# Mutating a minibinder against a DUF2513 domain-containing protein

The target is a DUF2513 domain-containing protein from Pseudoramibacter.

Target sequence: MKLNNDCVRDILLCIEGLSFGQTLEIPDLLNAYPQYSEDELTYTCLKLSEANLIECQIYTYINMSVPGISRIMDLTSEGHQFINKIRDKTVWAKIKSKLPEAVINSIPALIQAINSLAMK

Starting binder sequence: DYYYYIYMQAYRFLRKKLKAIKGSSKKAKKKRKKLKRLQQILMKIYKQNPSLAEPAAKALMAAA

Predicted structure:
Amino acid sequence: MKLNNDCVRDILLCIEGLSFGQTLEIPDLLNAYPQYSEDELTYTCLKLSEANLIECQIYTYINMSVPGISRIMDLTSEGHQFINKIRDKTVWAKIKSKLPEAVINSIPALIQAINSLAMK
Amino acid sequence: DYYYYIYMQAYRFLRKKLKAIKGSSKKAKKKRKKLKRLQQILMKIYKQNPSLAEPAAKALMAAA
């Protein structure tokens, strides 16, 4: 499944908006962002967790072909730094226009590219 | 978490039924409103007490 970078930004903003101690579940994201499928939301959260941008509880049972996400708890320190750089819609649009699609749709590559731009 | 798994299966069932309702008739709008309400009740029960996931899932899927 291809990563959707707008889904990435939407999820990070949603998690940032939580009060301390609040959590999200996939149905919360489905209600807030009806444009995304359950598979797309789950995939994006798994990739954000792999990139160490969010904290979530992942579960597996023997009959599951893919992991599930039972709880989305918080942004990491790296997640906060990342969302701060892409929060503004105008800045985000410029970043997407300047970078190749392959970079924008890979969280590790996007982090490195944004960090390089911020140092200039 | 087993309770979340049961909860999510029930949520998917209700969502699938909701998306299957086509059109803009009064009957279709009423059915969609009922299913959206059942989903909200399921979510509220789970957030308040996850251990109630199984009886809530059974009751709300039967009501759909």

All structures and binding changes here are computed, not measured, and reflect how a structure prediction model rates each mutant's interface.

## R15K

Binder Arg15, in helix 1, rests against target Leu30. With lysine there, the mutant ranks worse than its parent, the best design so far. Lys15 only grazes Leu30, which suggests that arginine's reach and flat tip matter beyond its charge.

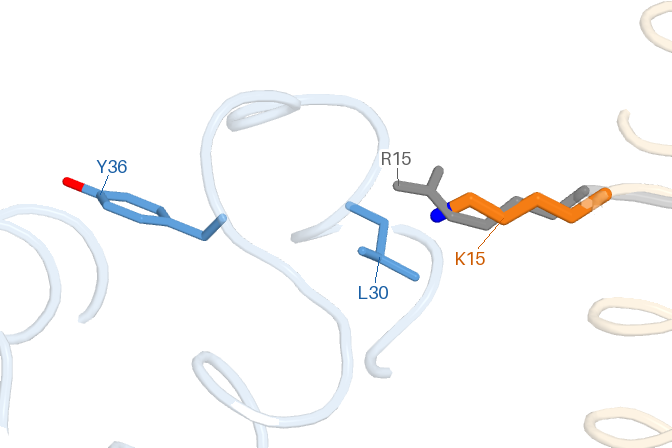
R15K beside target Leu30 and Tyr36, with the old side chain gray, the new one orange and target residues blue. Only one of the repeated predictions is pictured each time, with dashes for its possible hydrogen bonds; the discussion ignores those that don't recur across predictions.

## Y4E

Binder Tyr4, in helix 1, lies against target Glu25, Tyr59, Ile69 and Ser70 and hydrogen bonds to the Ile69 backbone. Glutamate brings a large predicted loss. The model cannot place this binder reliably, perhaps because the new negative charge is repelled by target Glu25.

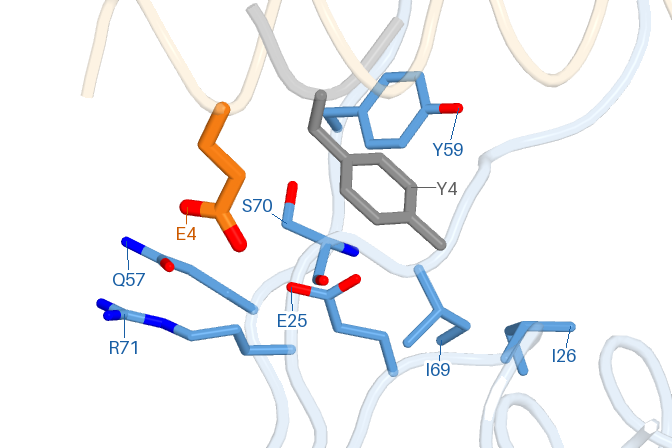
Y4E among target Glu25, Tyr59, Ile69 and Ser70.

## Y11F and K47M

Binder Tyr11, in helix 1, covers target Pro27 and Leu30 and hydrogen bonds to Asn31. Binder Lys47, in helix 2, forms salt bridges with target Glu25 and Asp28. The double mutant is far less likely to bind, by the model, and has no dependable pose. Both mutations remove polar groups, and this mutant cannot apportion the blame.

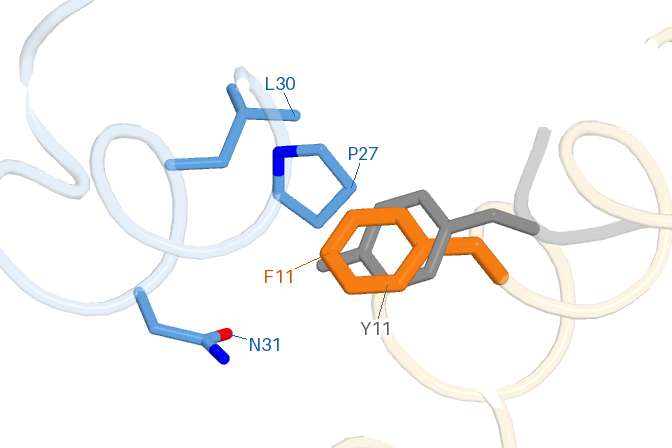
Y11F near target Pro27, Leu30 and Asn31.

## R15W and K47H

These mutations replace binder Arg15, on target Leu30, and binder Lys47, paired with target Glu25 and Asp28. The modelled interaction gets much weaker, and the binding arrangement becomes uncertain. Histidine is short and mostly neutral, so it probably serves the acids poorly, though the bulky tryptophan may contribute.

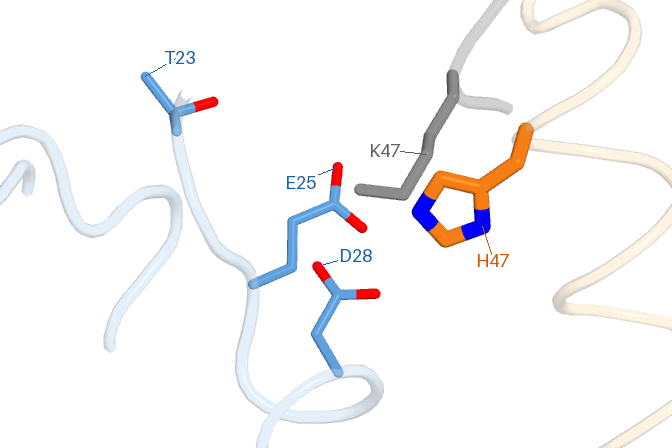
K47H near target Thr23, Glu25 and Asp28.

## R15F

Phenylalanine now replaces binder Arg15, the neighbor of target Leu30. The mutation is predicted to be harmful. Phe15 makes no lasting contact with the target: a ring might seem a natural partner for leucine, but it apparently cannot reach as flexible arginine does.

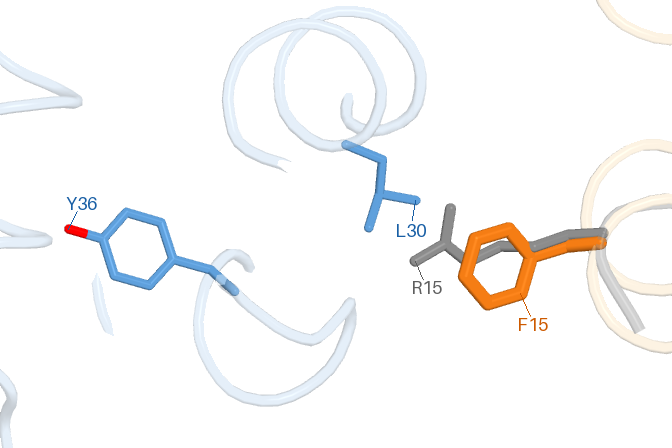
R15F beside target Leu30 and Tyr36.

## D1F

Binder Asp1, in the N-terminal loop, makes a backbone hydrogen bond to target Tyr61. The phenylalanine mutant ranks worse. It keeps that bond and adds packing against Tyr61, but binder Tyr5 loses touch with target Tyr59. The new contact may come at the expense of a more useful one.

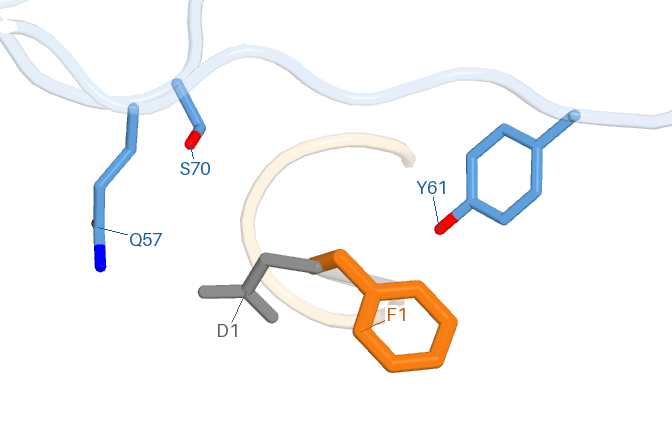
D1F near target Gln57, Tyr61 and Ser70.

## R12K

Binder Arg12, in helix 1, forms a salt bridge with target Glu38. Lysine gives a predicted loss. It keeps the bridge and lies against Glu38, while binder Tyr11 loses its hydrogen bond to target Asn31. Possibly the shorter side chain shifts the helix to reach its partner.

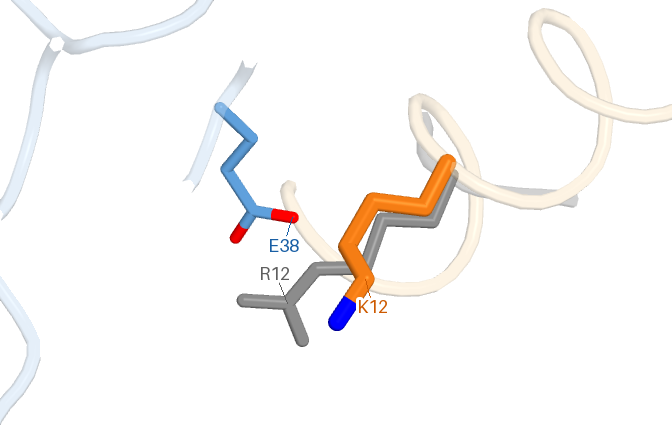
R12K beside target Glu38.

## S24K

Binder Ser24 sits in a loop with no regular target contact. The lysine mutant ranks about level with the parent and is not kept. Lys24 also stays clear of the target, probably explaining the tolerance. A hydrogen bond appears between binder Tyr5 and target Asn63, without evident benefit.

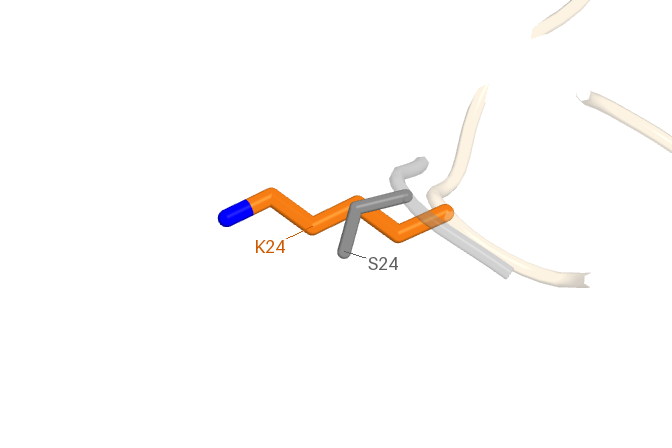
S24K, with no target residue close enough to draw.

## M8S and Q40K

Binder Met8, in helix 1, nestles against target Ile26, Pro27 and Glu38, while binder Gln40, in helix 2, only brushes target Asn31. Together the mutations are predicted to be very harmful, leaving no trustworthy pose. Serine is probably too small and polar to replace methionine's packing, but the effect of Q40K cannot be separated.

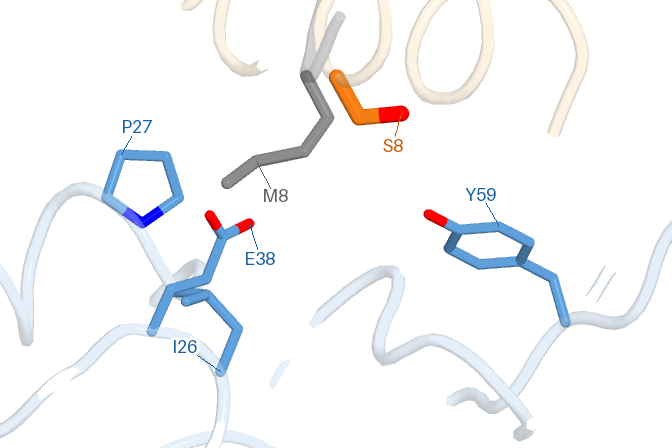
M8S among target Ile26, Pro27, Glu38 and Tyr59.

## K47N

This mutation changes only binder Lys47, the partner of target Glu25 and Asp28. With asparagine, the modelled interaction is much weaker. The model settles on no clear complex, suggesting that a short, neutral amide cannot substitute for a long, charged side chain here.

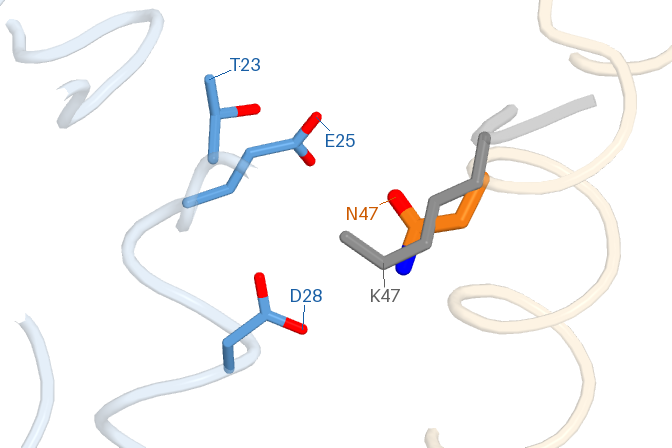
K47N near target Thr23, Glu25 and Asp28.

## Y11F and A59L

Binder Tyr11 contacts target Pro27, Leu30 and Asn31, whereas binder Ala59, in helix 3, has no consistent target contact. The pair yields a predicted gain, and this mutant becomes the parent.

Phe11 keeps the packing on Pro27 and Leu30 without the Asn31 hydrogen bond, so the hydroxyl seems dispensable. Binder Leu59 stays off the interface and might help the binder's own fold. The contacts do not explain the gain, and neither mutation can be credited alone. The result does point to K47M as the likelier problem in the earlier pairing with Y11F.

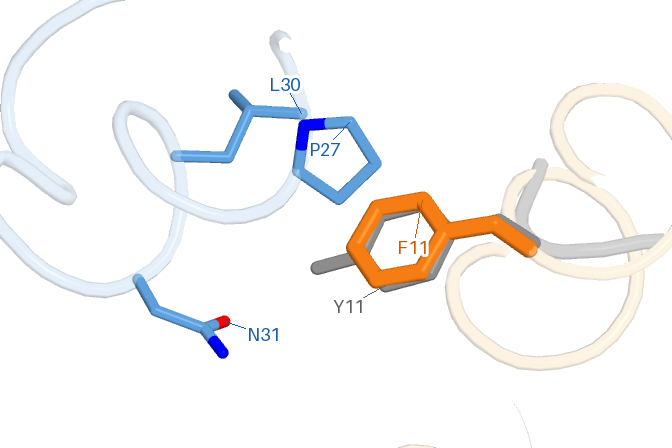
Y11F beside target Pro27, Leu30 and Asn31.

## Y2L and Y7F

In helix 1, binder Tyr2 makes a backbone hydrogen bond to target Tyr61, and binder Tyr7 leans on target Pro27. The double mutant ranks far below the new parent. Both contacts survive, but binder Tyr4 loses the parent's hydrogen bond to the target Ile26 backbone, and binder Met43 leaves target Asn31. The binder may sit differently, though which mutation is responsible is unknown.

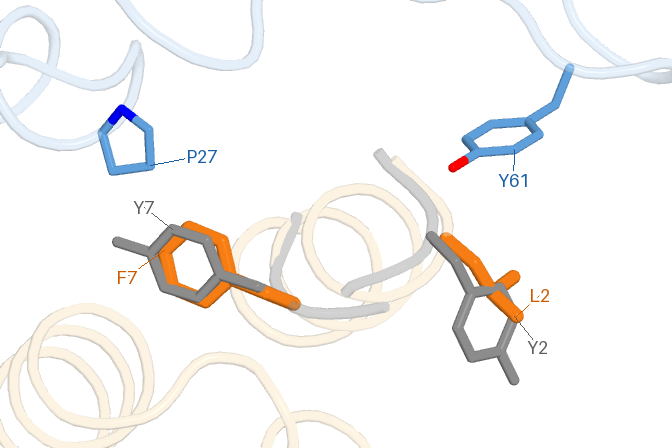
Y2L and Y7F with target Pro27 and Tyr61.

## K47R

In this parent, binder Lys47 hydrogen bonds to the target Thr23 backbone as well as bridging Glu25 and Asp28. Arginine makes the binder much less likely to bind, by the model.

Of those partners, Arg47 keeps only Asp28. Binder Tyr7 gains a hydrogen bond to target Glu25, but binder Tyr4, Met8 and Met43 lose contacts with target Ile26, Glu38 and Asn31, respectively. Charge alone seems insufficient: lysine's compact tip probably fits where arginine's broad one cannot.

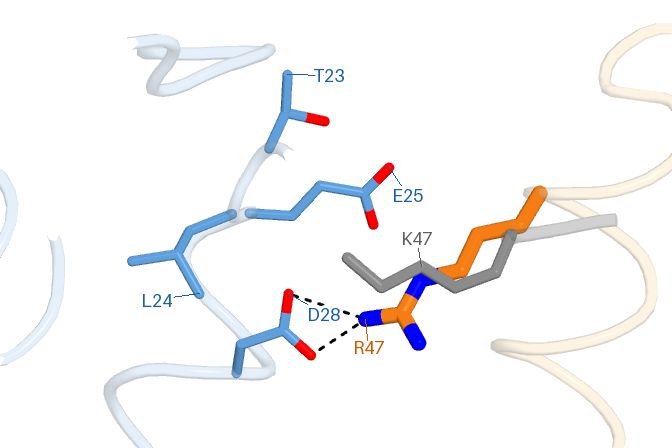
K47R among target Thr23, Leu24, Glu25 and Asp28.

## Y4N

In the parent, binder Tyr4 lies against target Glu25, Tyr59, Ile69 and Ser70 and hydrogen bonds to the Ile26 and Ile69 backbones. With asparagine, the modelled interaction gets much stronger, and the mutation is carried forward alongside Y11F and A59L.

Asn4 tucks against target Tyr59 and Ser70, hydrogen bonding to Tyr59 and the Ser70 backbone. Binder Tyr5 gains a backbone hydrogen bond to target Tyr59, and binder Tyr7 now meets target Glu25. Binder Met8 trades target Glu38 for Ile26. A small, neutral amide probably lets helix 1 seat better than tyrosine does, without the charge that glutamate brings.

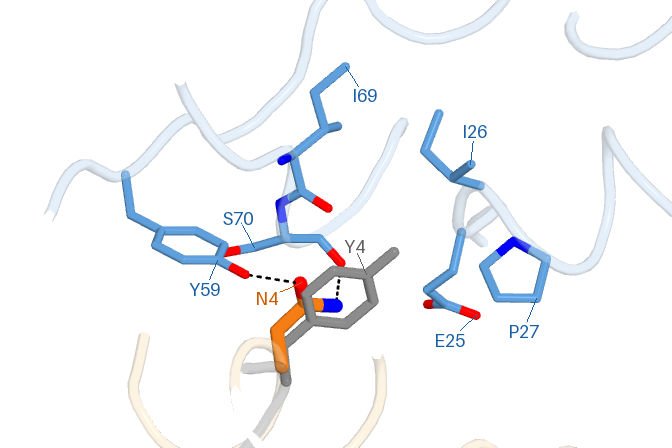
Y4N among target Glu25, Ile26, Tyr59, Ile69 and Ser70.

## K47M

Methionine, this time alone, replaces binder Lys47, which still engages target Thr23, Glu25 and Asp28. The predicted loss is large, and no reliable pose emerges. Methionine has similar length but lacks the charged amino group, so that group is probably what the site needs.

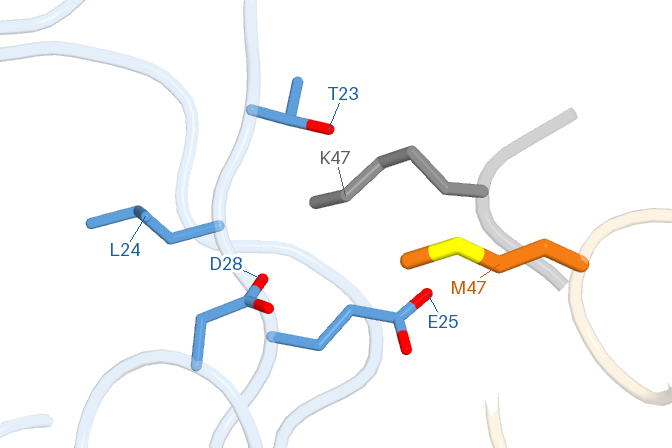
K47M among target Thr23, Leu24, Glu25 and Asp28.

## R12W

Binder Arg12 lies along target Glu38 and forms a salt bridge with it. The tryptophan mutant ranks far worse, and the model is unsure where it docks. A neutral indole cannot form the bridge, and its bulk may also get in the way.

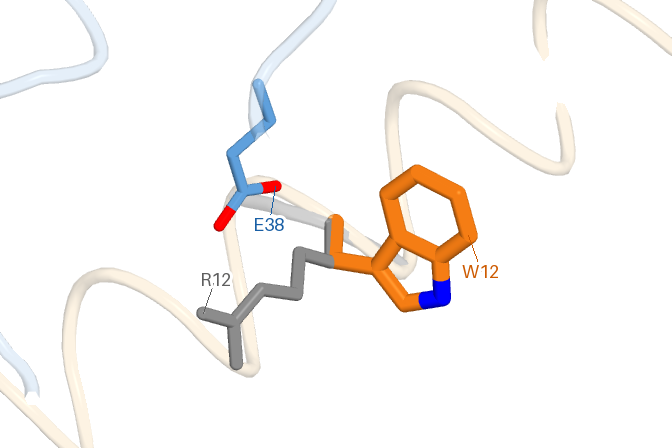
R12W beside target Glu38, with the mutant laid onto the parent's pose.

## The final design

The best design carries Y4N, Y11F and A59L. It ranks far better than the start, and its predicted interface is confident.

Final binder sequence: DYYNYIYMQAFRFLRKKLKAIKGSSKKAKKKRKKLKRLQQILMKIYKQNPSLAEPAAKLLMAAA

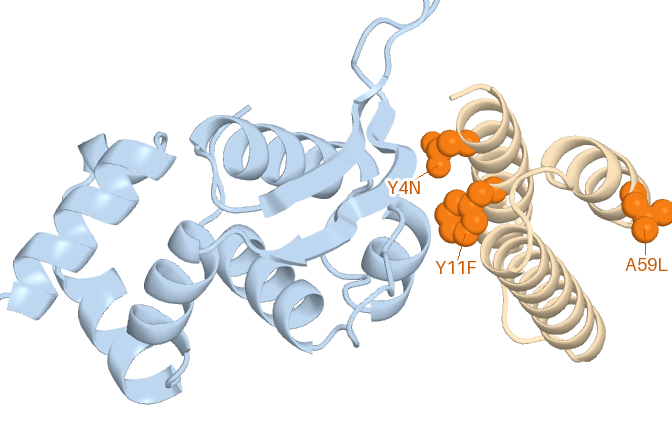
The final complex, with the target pale blue, the binder pale orange and side chains that differ from the start as orange spheres.

## What this target wants

The predictions favor positive side chains of the right shape opposite the target's acids. Binder position 47 needs lysine to engage target Glu25, Asp28 and the Thr23 backbone, and even arginine costs heavily. Position 12 prefers arginine opposite target Glu38, with lysine worse and tryptophan far worse.

Around target Ile26, Pro27 and Leu30, the favored design offers nonpolar surface from binder Tyr7, Met8, Phe11 and Met43, with binder Tyr46 against target Glu25. These positions are not tested singly, so their individual importance is less certain. At binder position 15, arginine suits target Leu30 better than lysine or phenylalanine.

Beside target Tyr59 and Ser70, the model favors small, neutral, hydrogen-bonding asparagine at binder position 4. Binder Tyr5 lies against target Tyr59, Tyr61 and Met64, and binder Asp1 ends up in a salt bridge with target Arg71.

The predictions argue against glutamate at binder position 4, phenylalanine at position 1 and removing the charge at position 12 or 47. They also caution against assuming that a swap is harmless because it preserves charge.